Side-chain replacements in a minibinder against a DUF6673 domain-containing protein

The target was a DUF6673 domain-containing protein from Eubacteriales.

Target sequence: MLKIREYEFDFDISAPGDLEKYLHSCEVMAEKEKLAPKMPTDVQDPQYMQDYYKWLSAYCKILTDWIDDVLGDGACNKLLGPKTSLSGLMNVYDDISEAATAQGNAIGQHIRKYMPNRATRRKVKVQK

Starting binder sequence: GIIEEIQKIFEIVSKGELNLEEAKELKERLTRVLSEVSEDETEIRSDLKEALAFIQEQYEKMKKGEPVDKGKILRQLARIGYTIFNVLMLALQ

Modelled complex:
Amino acid sequence: MLKIREYEFDFDISAPGDLEKYLHSCEVMAEKEKLAPKMPTDVQDPQYMQDYYKWLSAYCKILTDWIDDVLGDGACNKLLGPKTSLSGLMNVYDDISEAATAQGNAIGQHIRKYMPNRATRRKVKVQK
Amino acid sequence: GIIEEIQKIFEIVSKGELNLEEAKELKERLTRVLSEVSEDETEIRSDLKEALAFIQEQYEKMKKGEPVDKGKILRQLARIGYTIFNVLMLALQ
Repeated sequence: MLKIREYEFDFDISAPGDLEKYLHSCEVMAEKEKLAPKMPTDVQDPQYMQDYYKWLSAYCKILTDWIDDVLGDGACNKLLGPKTSLSGLMNVYDDISEAATAQGNAIGQHIRKYMPNRATRRKVKVQK
Repeated sequence: GIIEEIQKIFEIVSKGELNLEEAKELKERLTRVLSEVSEDETEIRSDLKEALAFIQEQYEKMKKGEPVDKGKILRQLARIGYTIFNVLMLALQ
């Protein structure tokens, strides 16, 4: 179970299916970010506000989709309600990422607790 | 003025990536923006301070030659762009 704010979700990073789902969701989000419109930069352009809204809407949808992909359909609405903001979505993203990392670190700390020496730790450490 | 600072920040953050010189410039420009925002705008000022802390952390990693998380940078630059948009709306009021 993964606890985000006051809610619990059926997600465990140590479960191979959930790990695969998490990693795949991150890959999908990265691909969507590459294809998204870019944030406009020319604040004096008559189209600036319209282009900014297009970027903001696209990026908020990318984050909403990721949250629902990781935690299940409707998760974003459950956590934030129907009215969302980039700030709220980013905070939930951070909460999920931190909670998943904590699950993984508990496993890593368990392995380190039973390690007999530093050489064994070096073998287990490492991911790029 | 502040509009020019905002414009240059958008030019940096819109790239979705960050090198050492851009991190230094972004830090300097965000600091100037923070100095222009009223003390009463506590949420915007808090967001600016968080942005500065993140950029300082990345700057220090880059100076040391330590690896940076490109995905985290991309997402935090988007967050900074959103904060600067809120500053722009304030400045246009």

All structures and binding outcomes described here were computed predictions, and none was measured experimentally.

The first variant changed the binder from F to Y at position 10, E to K at 11 and L to F at 92. F10, on helix 1, had rested against target M39, T41, V43 and Y48; E11 grazed T41, and L92 had no stable partner. The calculation strongly disfavored the combination. It could not place the binder reliably, so no single replacement could be blamed.

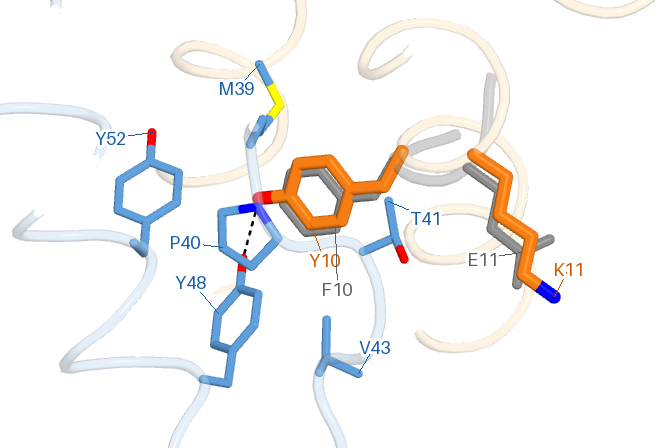
F to Y at 10 and E to K at 11 near target M39, T41, V43 and Y48, with old side chains gray, new ones orange and target residues blue. These views use one predicted model apiece and draw its polar contacts as dashes; the text goes by what most predictions agree on, which may be fewer bonds.

The next variant carried L to A at position 74 and A to V at 91, both on helix 4. L74 had leaned on target E33 and Y59, while A91 had no lasting contact. The pair was predicted to bind better and became the running best. A74 only brushed Y59, and V91 still had no partner. Removing a greasy side chain from beside charged E33 may have helped, but neither replacement was tested alone.

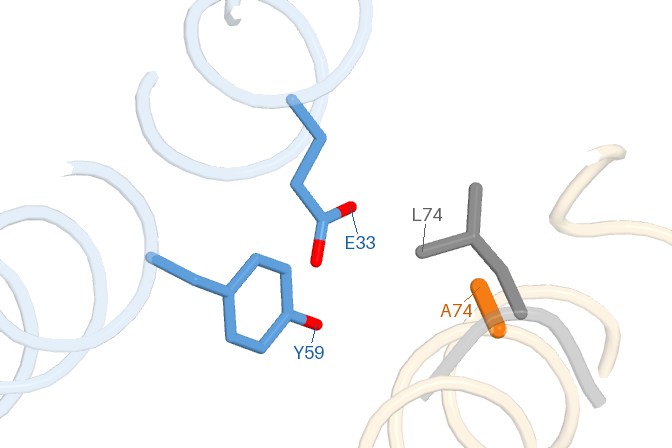
L to A at 74, with target E33 and Y59.

A to T at position 78 altered a helix 4 residue that sat against target W55 and Y59. Predicted binding became much worse. T78 touched the same rings, but binder S14 lost target M39. A branched, polar side chain probably fitted this aromatic surface less well than a methyl group.

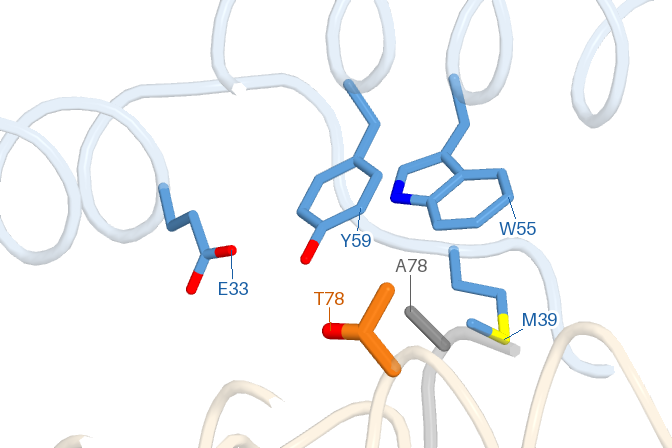
A to T at 78, with target W55 and Y59.

F to Y at position 10 was then tried alone, on the ring lying among target M39, T41, V43 and Y48. This variant was strongly disfavored. Y10 kept those neighbors and added a hydrogen bond to Y48, but binder Q7 and S14 lost their packing against T41 and M39. In this setting, accommodating the hydroxyl may have nudged helix 1 out of place.

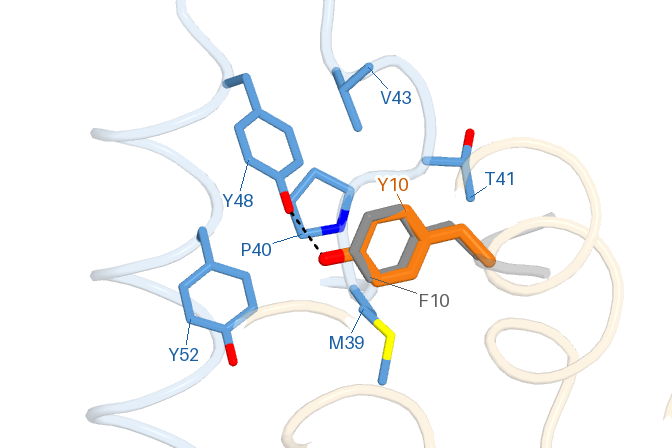
F to Y at 10, with target M39, T41, V43 and Y48.

Another variant combined F to P at position 10, in that same site, with L to V at 77, where the leucine had skimmed target M39. It was predicted to bind far worse. P10 retained only T41, and V77 had no regular contact. Losing the ring and putting proline into a helix seemed the likelier cause, although the replacements were not separated.

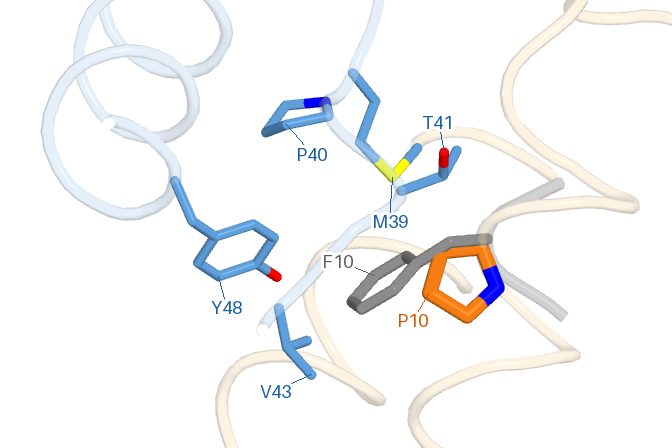
F to P at 10, with target M39, T41, V43 and Y48.

S to E at position 14, R to Y at 75 and F to L at 85 came together. S14 had touched target M39. R75 had lain along M29, M90 and Y93 and formed a salt bridge with E33, while F85 contacted Y48, M49, Y52 and Y53. The calculation weighed heavily against this variant. No trustworthy binding arrangement emerged, perhaps because several parts of the interface were disturbed at once.

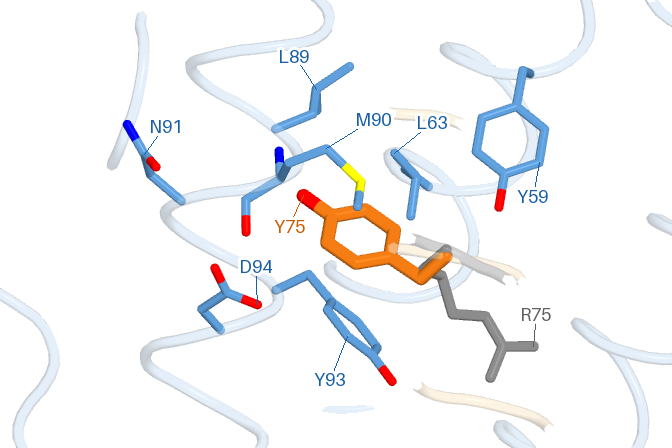
R to Y at 75, overlaid on the earlier design's pose, with target Y59, M90, Y93 and D94.

D to N at position 69 removed a charge from a binder loop residue with no consistent target contact. Predicted binding was essentially unchanged, and the running best stayed. N69 found no partner either, suggesting that this charge mattered little.

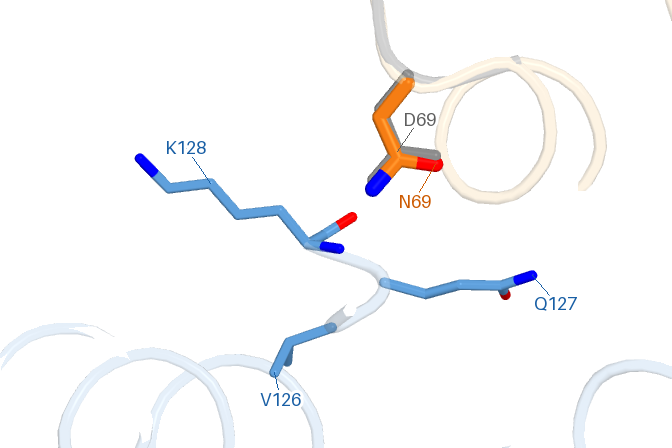
D to N at 69, with target V126, Q127 and K128.

R to L at position 79 replaced a helix 4 arginine that lay against target M90, hydrogen-bonded to N91 and formed a salt bridge with D94. The result was predicted to bind much worse. L79 kept only a glancing contact with M90. Leucine has neither arginine's reach nor its charged tip, which probably explained the loss.

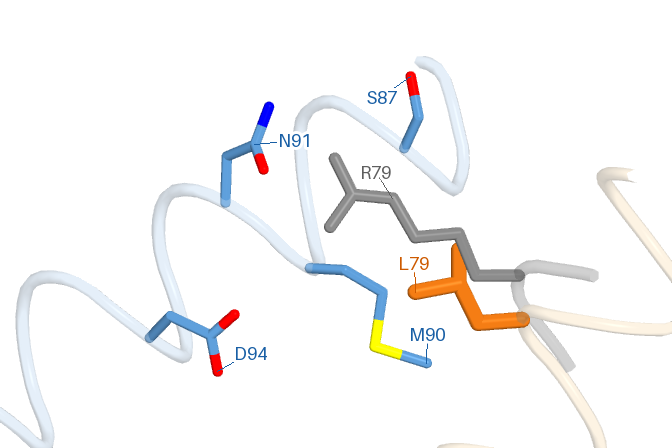
R to L at 79, with target M90, N91 and D94.

Y to S at position 82 shortened a helix 4 side chain that had pressed against target L56 and L86. The calculation favored it, and it became the running best. S82 made only light contact with Y52 and L86. The contacts alone did not explain the gain, though the tyrosine may have been too bulky for the helix to settle comfortably.

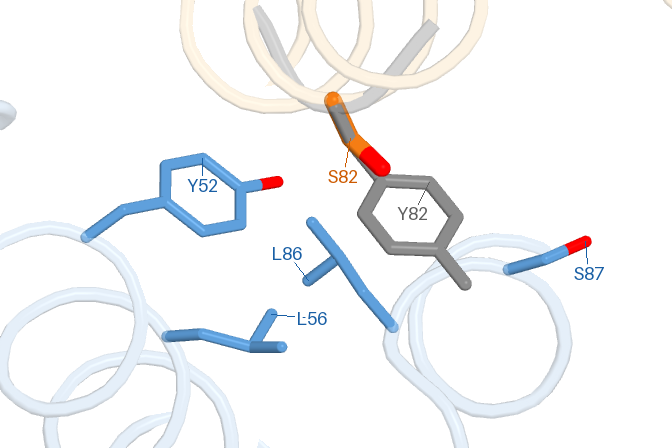
Y to S at 82, with target Y52, L56 and L86.

R to P at position 75 removed the arginine that touched target M29, M90 and Y93 and paired with E33. This replacement was strongly disfavored. P75 kept M90 and Y93 but lost M29 and the salt bridge, and binder F85 slipped from target Y53. The likely trouble was that nothing made up for these losses.

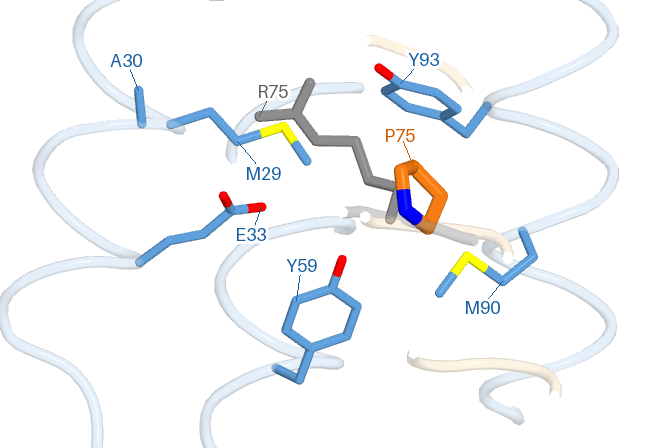
R to P at 75, with target M29, E33, M90 and Y93.

R to P at position 75 was next joined by E to K at 50 and A to G at 51, two helix 3 positions without persistent target contacts. Together they were predicted to bind better and became the running best. P75 now touched target M29 as well as M90 and Y93. Binder K50, D47 and Q76 gained hydrogen bonds to target N91, S87 and D94 respectively, while G51 had no partner. Since proline alone had fared poorly, the helix 3 pair apparently compensated, plausibly through this polar network.

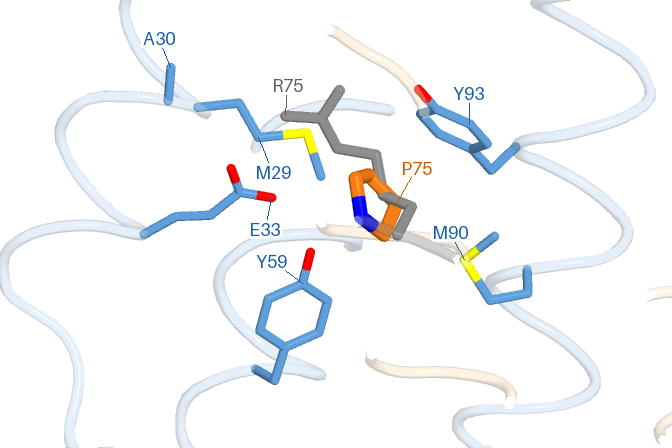
R to P at 75, with target M29, M90 and Y93.

P to V at position 75 was paired with L to Y at 88. P75 had contacted target M29, M90 and Y93, and L88 had contacted V43 and Y48. The calculation showed no clear preference, so neither was kept. Y88 held the same neighbors, V75 lost M29, and the hydrogen bonds from binder D47 and K50 disappeared. Those bonds were therefore perhaps dispensable, or offset by new packing from binder Q7 and E11.

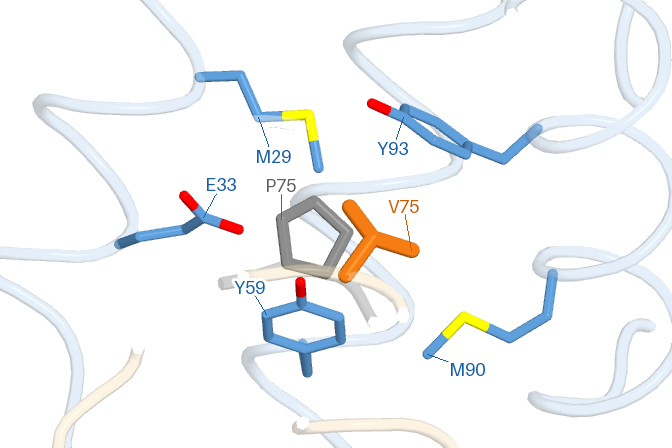
P to V at 75, with target M29, M90 and Y93.

K to W at position 50 and A to F at 78 enlarged residues that had, respectively, hydrogen-bonded to target N91 and nestled against W55 and Y59. Binding was predicted to be far worse. W50 had no stable contact. F78 reached M39 as well, but binder V13 lost M39, and Q7 lost its hydrogen bonds to the backbone of target T41 and V43. The ring may have crowded out helix 1, though W50 could also have contributed.

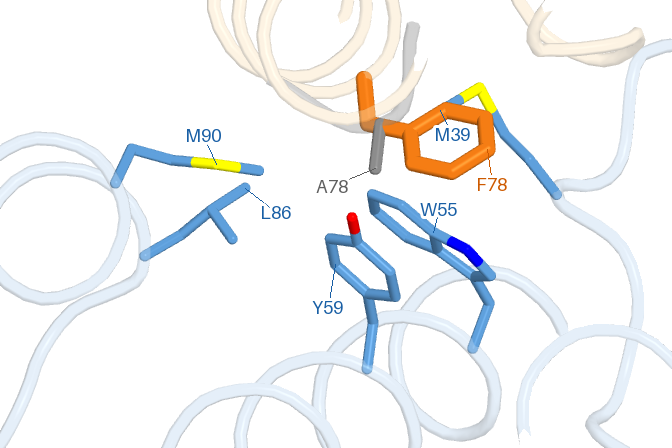
A to F at 78, with target M39, W55 and Y59.

A further variant made Q to R at position 7, F to Q at 85 and M to I at 89. Q7 had bonded to the backbone of target T41 and V43, F85 had lain among Y48, M49, Y52 and Y53, and M89 had touched M49. The set was heavily disfavored. R7 and I89 had no lasting contacts, and Q85 hydrogen-bonded to Y48 but lost M49 and Y53. One polar bond probably could not repay the lost backbone bonds and hydrophobic packing.

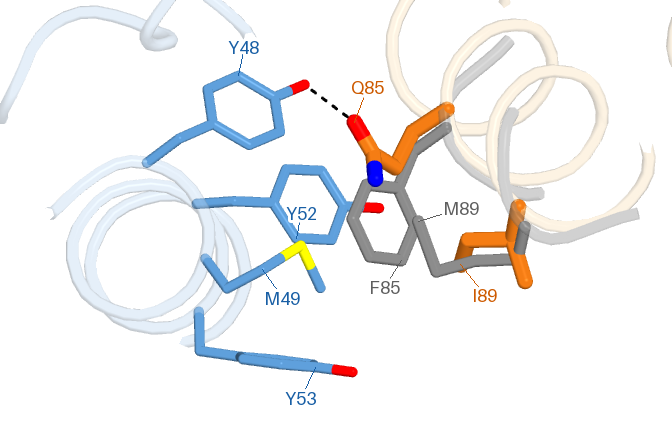
F to Q at 85 and M to I at 89, with target Y48, M49, Y52 and Y53.

F to Y at position 10 returned with K to R at 72 and L to G at 77. F10 had occupied its usual site, K72 had grazed target Y93, S97 and T101, and L77 had brushed M39. Predicted binding stayed about level, leaving the running best in place. Y10 again hydrogen-bonded to Y48, G77 remained close to M39, and R72 lay against Y93 with a salt bridge to D94. That bridge, room left by glycine or the replacements kept since the earlier test may have offset the tyrosine's cost.

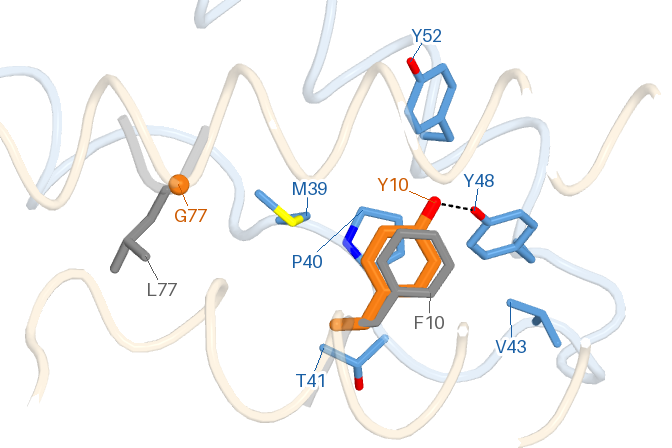
F to Y at 10 and L to G at 77, with target M39, T41, V43 and Y48.

K to W at position 72 replaced the helix 4 lysine lightly touching target Y93, S97 and T101. It was predicted to bind worse. W72 settled against Y93 and S97, but binder D47 and K50 lost their hydrogen bonds and S82 lost contact with target W55. The bulky ring may have shifted the binder for little return.

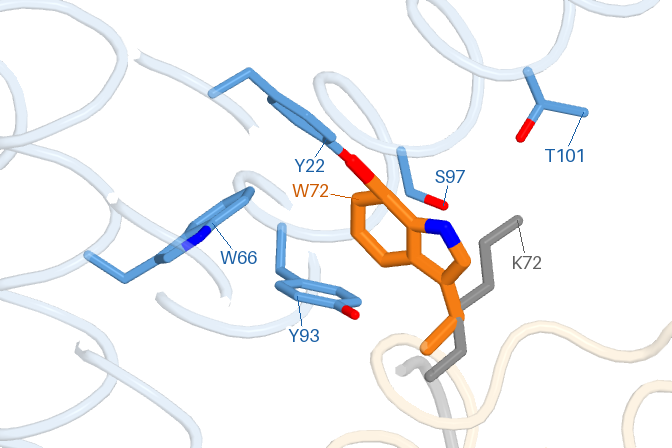
K to W at 72, with target Y93, S97 and T101.

The overall best carried E to K at 50, A to G at 51, L to A at 74, R to P at 75, Y to S at 82 and A to V at 91. It was predicted to bind far better than the start, with a confidently modelled interface.

Final binder sequence: GIIEEIQKIFEIVSKGELNLEEAKELKERLTRVLSEVSEDETEIRSDLKKGLAFIQEQYEKMKKGEPVDKGKIAPQLARIGSTIFNVLMLVLQ

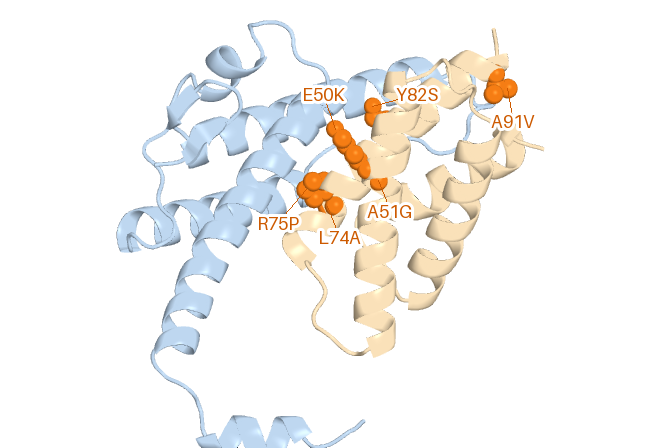
The final complex, with the target pale blue, the binder pale orange and side chains differing from the start as orange spheres.

The predictions favored a binder that held the target's M39 to V43 loop with helix 1, using glutamine at 7 for backbone hydrogen bonds and phenylalanine at 10 for packing. On helix 4, they favored arginine at 79 facing target N91 and D94, and small residues at 78 and 82 beside W55 and L86. The best design also kept hydrophobic F85, L88 and M89 around target Y48 and M49, although these were changed only in combinations. Alanine at 74 was favored alongside valine at 91, and proline at 75 only alongside lysine at 50 and glycine at 51.

The calculations argued against larger residues at 78, tryptophan at 72, leucine at 79, and tyrosine at 10 or proline at 75 introduced alone. An added contact was not enough when the binder lost its hold elsewhere.